# A nanobody against the strands and N-terminus of a TusA family protein

The surface this nanobody covers is a set of β-strands and the neighboring N-terminus of a sulfurtransferase TusA family protein from Paracoccaceae. Exposed leucines lie there alongside glutamates and an arginine. All structures and binding outcomes here come from a structure prediction model, not from experiment.

Target sequence: MLYDHHLDVKGALCPIPVIKAKKVLAKMSNGQRLLVETSDPVAQLDIPHMCQQFGFTLLEVEEVGGGHTFLVQK

Starting nanobody: QVQLVQSGGGLVQAGGSLRLSCAASVRVTDFFVVGWYRQAPGKQRELVADILKRGSTNYADSGKGRFTISRDNAKNTVYLQMNRLKPEDTAVYYCHALKLGEGPENAWGQGTQVTVSS

Structure prediction before any mutation:
Amino acid sequence: MLYDHHLDVKGALCPIPVIKAKKVLAKMSNGQRLLVETSDPVAQLDIPHMCQQFGFTLLEVEEVGGGHTFLVQK
Amino acid sequence: QVQLVQSGGGLVQAGGSLRLSCAASVRVTDFFVVGWYRQAPGKQRELVADILKRGSTNYADSGKGRFTISRDNAKNTVYLQMNRLKPEDTAVYYCHALKLGEGPENAWGQGTQVTVSS
Repeated sequence: MLYDHHLDVKGALCPIPVIKAKKVLAKMSNGQRLLVETSDPVAQLDIPHMCQQFGFTLLEVEEVGGGHTFLVQK
Repeated sequence: QVQLVQSGGGLVQAGGSLRLSCAASVRVTDFFVVGWYRQAPGKQRELVADILKRGSTNYADSGKGRFTISRDNAKNTVYLQMNRLKPEDTAVYYCHALKLGEGPENAWGQGTQVTVSS
């Protein structure tokens, strides 16, 4: 699989997407990938900031139906 | 639904080269991620290489420096160029693509055998 974990947080508002993404990432092994699906416009700021703050790699972002889907590597 | 059709495998002597092809039923630039996995007998399937939508590439250590992933947008095809092949590269190779829509859509190619003889 091109991702190891999947988190669907469409419908959730700030700060829920980042809180849940951080919880999943904390349990992952280094090098594993998390696919995060979001609909909150704030996530396009919050997820990249989380990656920068914690040293995760934001591999890719795509806009999907007004939201954003992220591929994050621990 | 995305369909992936593979070609280009076969038998080759150690030190040789092969190019694997993966033809897609949609634009390859529509994939969020597309790449190659391989599975040797008795081993777990492992990532070999992938290419992200914006074009950056990632390689597993086992093939780094010998393998190159690329895409041809006009032909809707993803390639894995494998050089300086070793017997340890013997495996079934699968292309795998992730396309986004209402949810993640994963597609797998049918697999192609690569056999490297010493």

Numbering runs sequentially along each chain and follows no antibody scheme. At the start, F32 of the binder's CDR1 loop lies among the target's L35, L71 and E60 to E62. CDR2 faces the target's R33, L59, E60 and E62, while CDR3 reaches from the target's N-terminus across to V64. Each step alters the baseline, the best design so far, and is compared with it. All changes are in the binder.

## The CDR loops along the rim of the site

The first step is V33I+E102R+N106H. V33 in CDR1 rests on the target's L2. In CDR3, E102 grazes the target's K10 and E37, and N106 lies against M1 and hydrogen-bonds to Y3. Predicted affinity is about the same, and the baseline stays. I33 also reaches the target's L71 and H106 keeps the bond to Y3, while binder F32 loses the target's F70. Similar chemistry at 33 and 106 probably lets the new side chains do the old jobs.

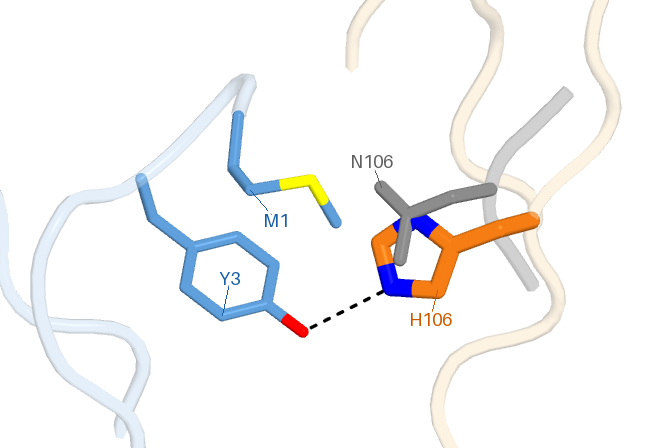
N106H beside target M1 and Y3, with the old side chain gray, the new one orange and the target's residues blue. Here and below, any dashes link polar atoms that lie close in one sampled model; some don't hold up in repeat predictions, and the text doesn't count them.

In V34I+L52F+N58W, CDR1's V34 brushes the target's L2, while in CDR2 L52 sits on the target's L59 and E60 and N58 skims R33. The design ranks higher and becomes the baseline. I34 and F52 keep their predecessors' partners, and W58 adds a light touch on the target's Q73. Binder F32 and K53 stop packing against target F70 and E60, respectively. Larger aromatic rings may cover the surface better, but the gain belongs to the three changes together.

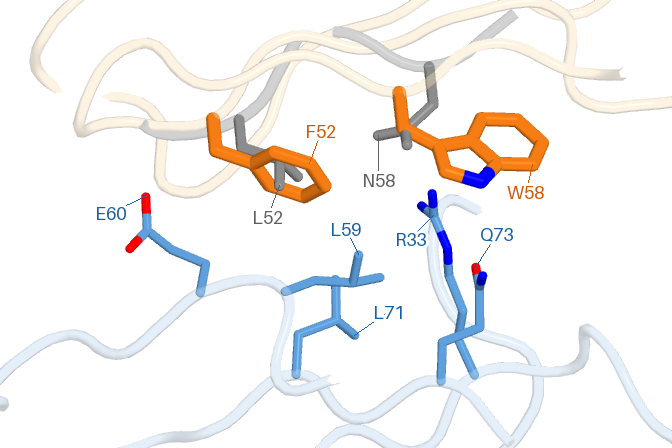
L52F and N58W with target R33, L59, E60, L71 and Q73.

## CDR2 and the charged residues of the strands

K53N replaces a CDR2 lysine that lies along the target's E62, forms a salt bridge with it and makes a backbone hydrogen bond to E60. Predicted affinity falls sharply. N53 keeps the backbone bond but loses E62. Asparagine is short and neutral, so the likely cost is the loss of lysine's reach and positive charge.

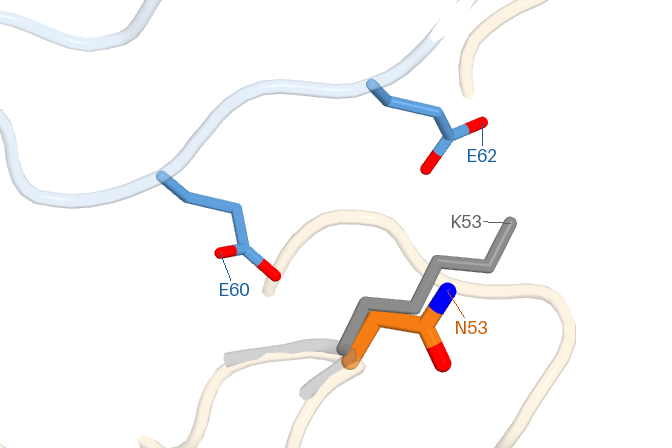
K53N with target E60 and E62.

D50S+F52Y+R54Y also lies in CDR2. D50 and R54 form salt bridges with the target's R33 and E60, respectively, and F52 covers L59 and E60. The combination is computed to be strongly unfavorable. The model cannot place this variant reliably, so its contacts are unknown. Removing the charged partners is a plausible cause, though the tyrosine may contribute.

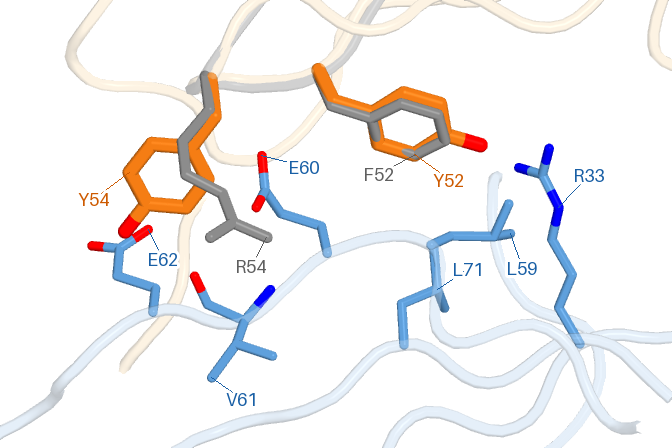
F52Y and R54Y laid onto the earlier pose, near target R33, L59, E60 and E62.

## CDR1 and the leucine patch

I34L+G35S+G101L alters residues with only glancing contacts: I34 and G35 in CDR1 with the target's L2, and G101 in CDR3 with its V64. The variant ranks far lower. No dependable binding geometry emerges, and such faint contacts do not explain the drop. Glycine permits tight packing and unusual backbone angles, which these positions may need.

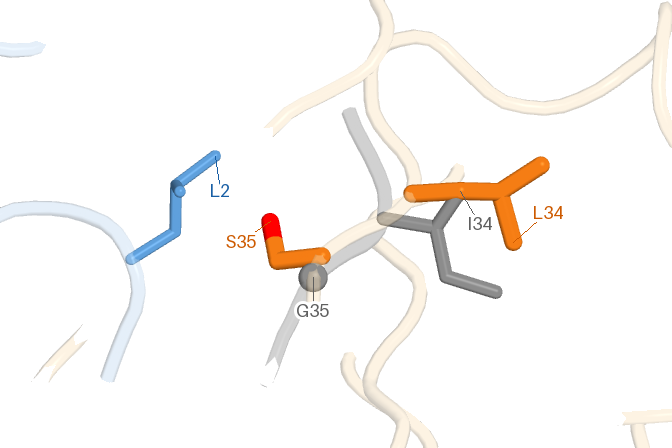
G35S and I34L next to target L2.

Next comes F32L+F52L+W58S. F32 nestles among the target's L35, E60, V61, E62 and L71, F52 rests on L59 and E60, and W58 grazes R33 and Q73. By the model, this design is much less likely to bind. L32 retains just E60 and L71, L52 keeps the same partners, and S58 brushes R33. The shrunken footprint suggests that leucine cannot fill the ring's place at 32, although the other changes may share the blame.

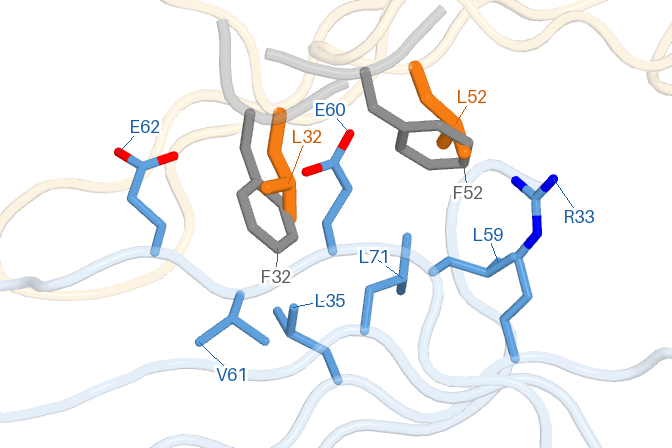
F32L and F52L with target L35, L59, E60, V61, E62 and L71.

F32L+W58T+E102R changes the same F32 and W58, along with E102, which lightly touches the target's K10 and E37. Predicted affinity drops steeply. L32 now holds only the target's E60, while T58 and R102 remain marginal. Since E102R was part of a neutral step earlier, suspicion falls mainly on the lost rings at 32 and 58.

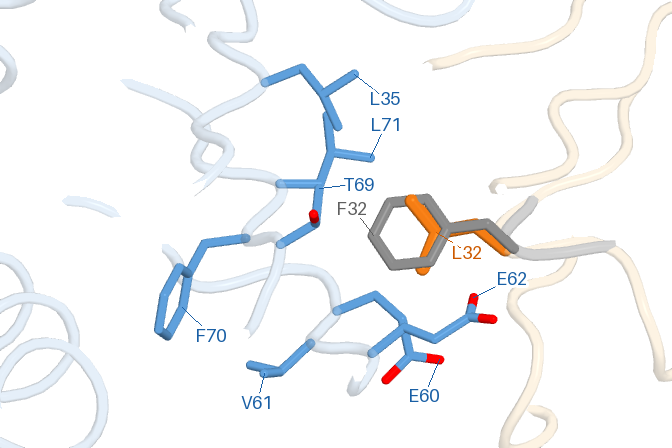
F32L among target L35, E60, V61, E62, T69, F70 and L71.

F32V+V33Y+G103W involves F32 in its niche on the strands, V33 on the target's L2, and CDR3's G103, just within reach of the target's E37. These changes are predicted to destabilize the complex greatly. The binder's placement becomes uncertain. Valine may leave a gap where the ring was, while the new aromatic residues may crowd their surroundings.

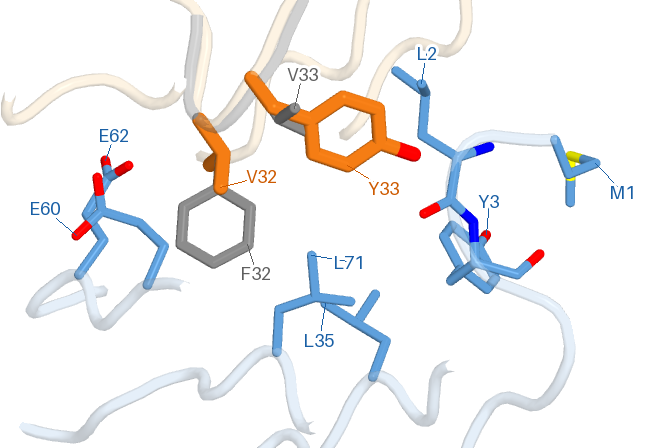
F32V and V33Y superimposed on the earlier pose, with target L2, L35, E60 and L71.

## CDR2 and CDR3 on the flanks of the patch

In D50Q+F52M+G101A, the old residues supply the salt bridge to the target's R33, packing on L59 and E60, and a slight touch on V64, in that order. The result ranks far below the baseline, with no trustworthy pose. Glutamine cannot replace aspartate's charge, which may matter, but a ring and a glycine disappear at the same time.

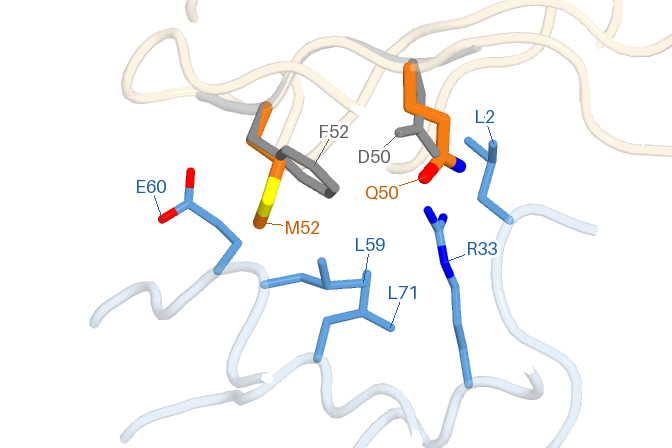
F52M and D50Q laid onto the earlier pose, with target L2, R33, L59, E60 and L71.

D50S+L98D+N106D joins a change at that salt bridge to two in CDR3, where L98 presses on the target's Y3 and L35 and N106 now only skims M1 and Y3. It is computed to be highly unfavorable, and the model settles on no clear arrangement. Besides the lost partner for R33, a likely penalty is a charged aspartate against a nonpolar surface.

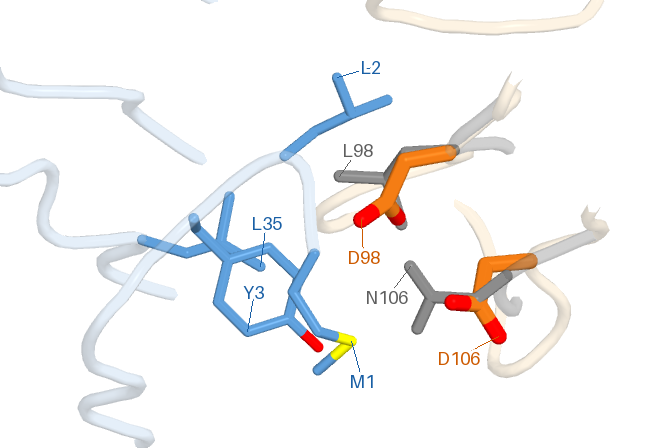
L98D and N106D overlaid on the earlier pose, with target M1, L2, Y3 and L35.

With G35W+W58Y+L98V, the contacts at stake are G35's brush with the target's L2, W58's with R33 and Q73, and L98's packing on Y3 and L35. Binding is much less likely, by the model. No reliable contacts can be read. Tryptophan may not fit where glycine was, and valine may be too short at 98.

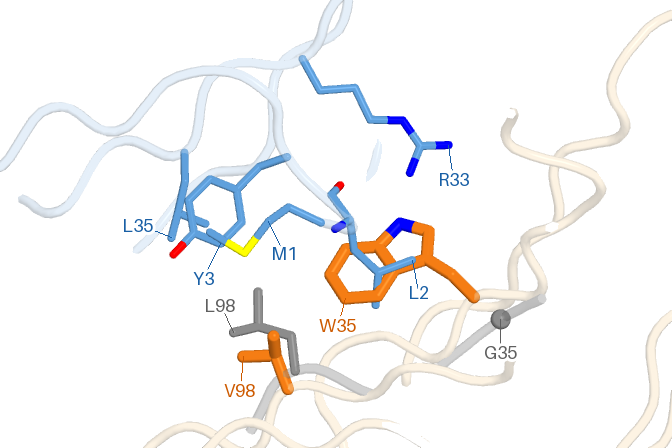
L98V and G35W placed on the earlier pose, near target L2, Y3, R33 and L35.

F52A+G101L+N106K replaces the ring on the target's L59 and E60, the glycine near its V64 and the asparagine near its M1 and Y3. Predicted affinity falls a long way, and the pose is unresolved. Alanine removes most of the packing surface at 52, a plausible cause that this step cannot separate from the CDR3 changes.

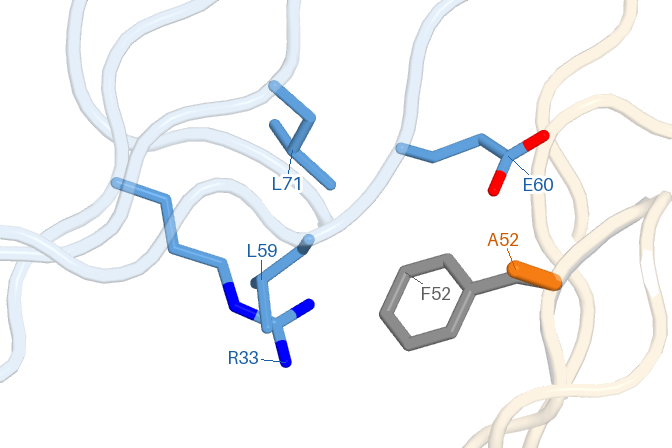
F52A with target R33, L59, E60 and L71.

## The outer parts of CDR1 and CDR3

F31L changes a CDR1 residue that has no persistent contact with the target. Predicted affinity rises, and this design becomes the baseline. L31 makes no lasting contact either, but binder F52 now reaches the target's L71. The benefit is presumably indirect, perhaps through the way CDR1 settles against the neighboring loop.

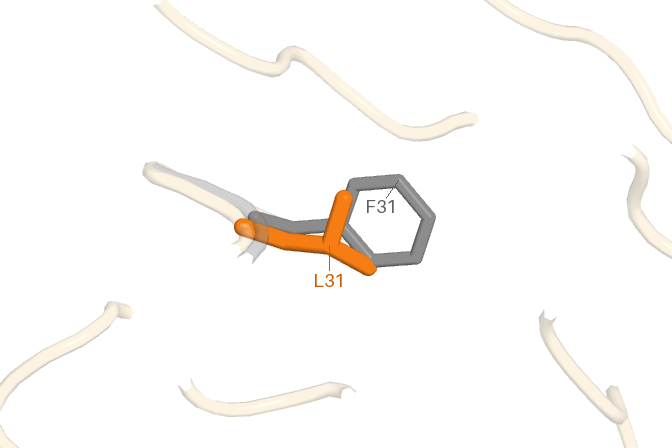
F31L, with no target residue close enough to be drawn.

In V33P+P104I+N106Q, V33 rests on the target's L2, P104 of CDR3 on Y3, H6 and L35, and N106 on M1. The set is predicted to be strongly destabilizing, and no convincing complex forms. Proline restricts the backbone and removes its amide hydrogen, so it may distort CDR1 right beside F32.

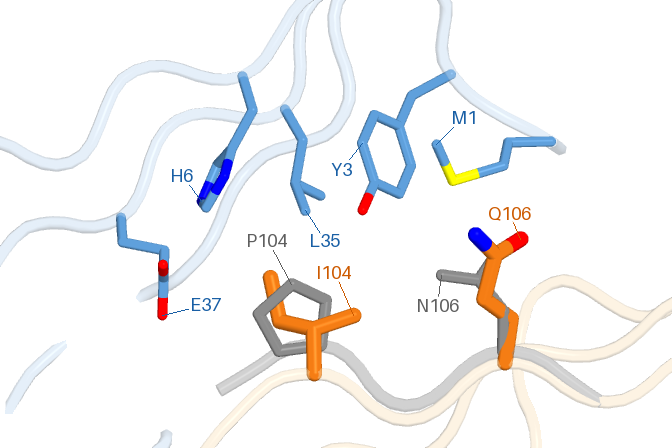
P104I and N106Q laid onto the earlier pose, with target M1, Y3, H6, L35 and E37.

T29S+E102S+P104I makes the same change at P104, together with changes at T29 in CDR1 and at E102, neither of which holds a steady contact at this point. The design ranks about level, so the baseline is retained. I104 keeps the target's H6 and L35 and trades Y3 for E37. Another nonpolar residue can apparently serve here, which points to V33P or N106Q as the trouble in the previous step.

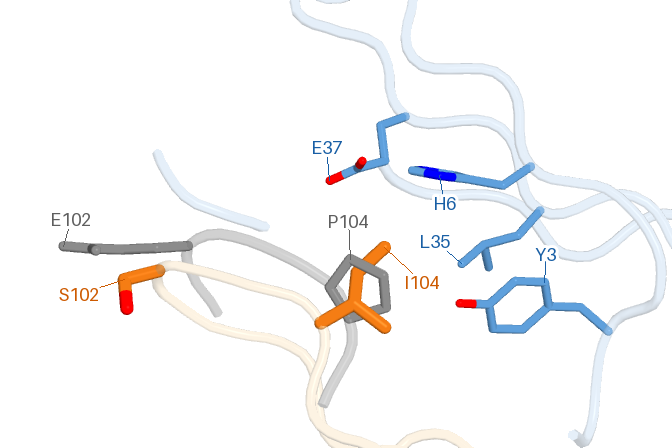
P104I and E102S with target Y3, H6, L35 and E37.

## CDR2 beside the target's R33 and L59

W58D replaces a tryptophan that lightly touches the target's R33, L59 and Q73. The change is computed to be very unfavorable. D58 gains a salt bridge to R33, while Y37 in the binder's framework loses its hydrogen bond to the backbone of target L2. An exposed ion pair competes with water and may be worth less than the cover of a large ring, though the contacts explain the size of the drop poorly.

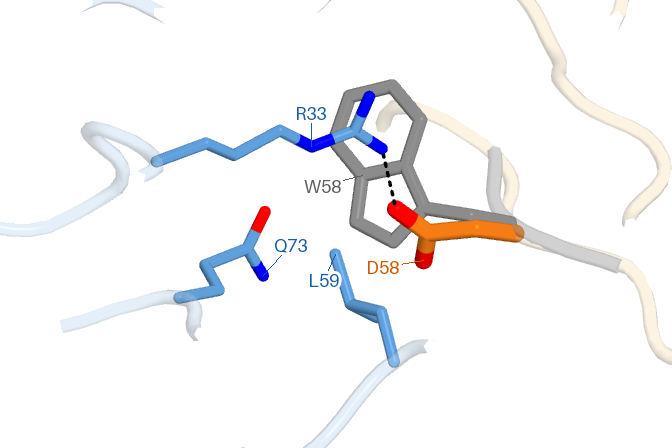
W58D with target R33, L59 and Q73.

F52A, now on its own, changes the residue lying on the target's L59, E60 and L71. The variant ranks far lower and cannot be positioned with confidence. A methyl group probably leaves this largely nonpolar surface uncovered. Leucine here still gave a defined interface in the starting design, which fits a need for hydrophobic bulk.

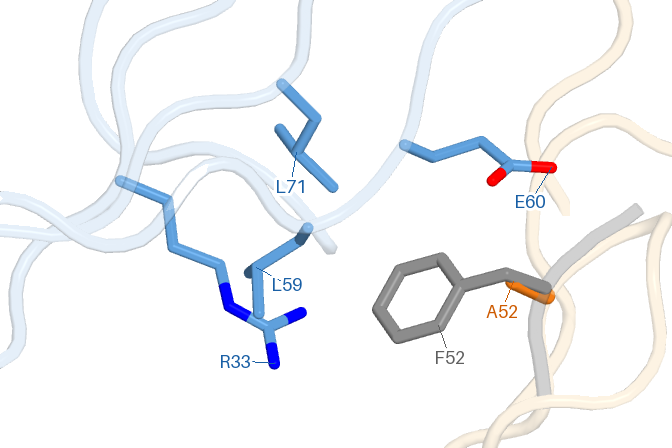
F52A facing target R33, L59, E60 and L71.

## CDR3 and the target's N-terminus

H96E+E102S+N106V lies within CDR3. H96 packs against the target's M1 and L2, N106 against M1, and E102 has no stable partner. The combination is predicted to stabilize the complex and is carried forward. E96 keeps the packing and adds hydrogen bonds to the backbone of M1 and L2, while binder Y37 gives up its own bonds there and its packing on M1. S102 grazes the target's K10 and E37, and V106 its Y3. A carboxylate suits backbone amides and a positively charged chain end, making E96 a plausible contributor, but it is never tested alone.

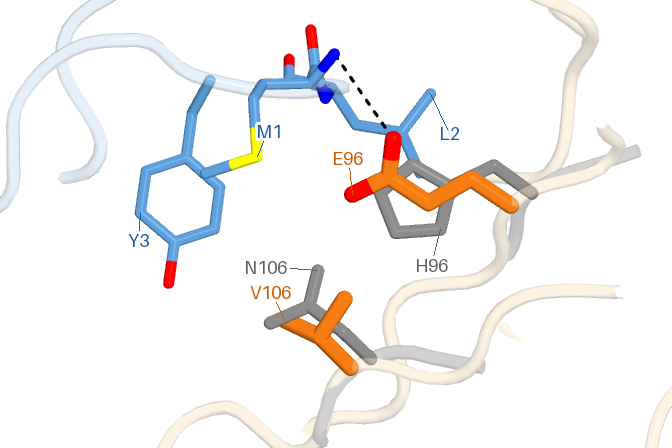
H96E and N106V with target M1, L2 and Y3.

## The interface as a whole

The best design carries F31L+V34I+L52F+N58W+H96E+E102S+N106V. It ranks far above the start, and its interface is predicted with confidence.

Final nanobody: QVQLVQSGGGLVQAGGSLRLSCAASVRVTDLFVIGWYRQAPGKQRELVADIFKRGSTWYADSGKGRFTISRDNAKNTVYLQMNRLKPEDTAVYYCEALKLGSGPEVAWGQGTQVTVSS

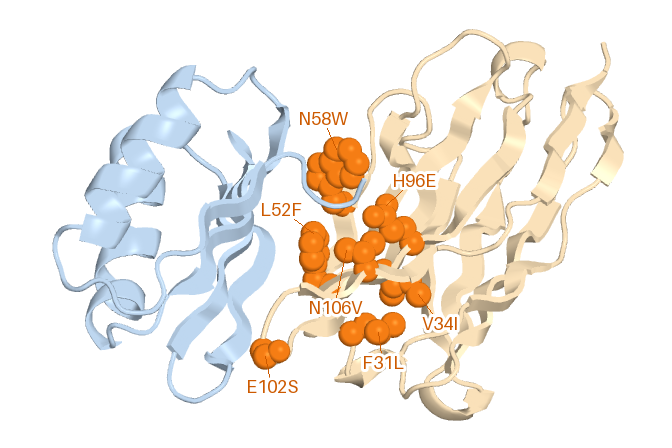
The final complex, with the target pale blue, the binder pale orange and the side chains that differ from the start as orange spheres.

The predictions favor a nonpolar center over the target's leucines. Binder F32 covers the target's L35 and L71, and F52 covers L59 and L71. Around them, binder V33, L98, L100 and P104 supply further nonpolar packing, with isoleucine also tolerated at 104. The need for bulk at 52 is shown directly, whereas the case for F32 and L98 rests on combined changes.

At the edges, the model prefers complementary charge. Binder K53 pairs with the target's E62, the best-supported example, while R54 pairs with E60 and D50 with R33. The top-ranked design also offers E96 to the target's N-terminal backbone and a hydrogen bond from W58 to its Q73. Away from direct contact, leucine is favored over phenylalanine at binder position 31.

The predictions argue against small side chains at 32 and 52, neutralizing the CDR2 salt bridges, and exchanging W58 for aspartate, even though that creates a new ion pair. Replacing G35, G101 or L98, or putting proline or tyrosine at 33, also calls for caution, since every combination that does so ranks far lower.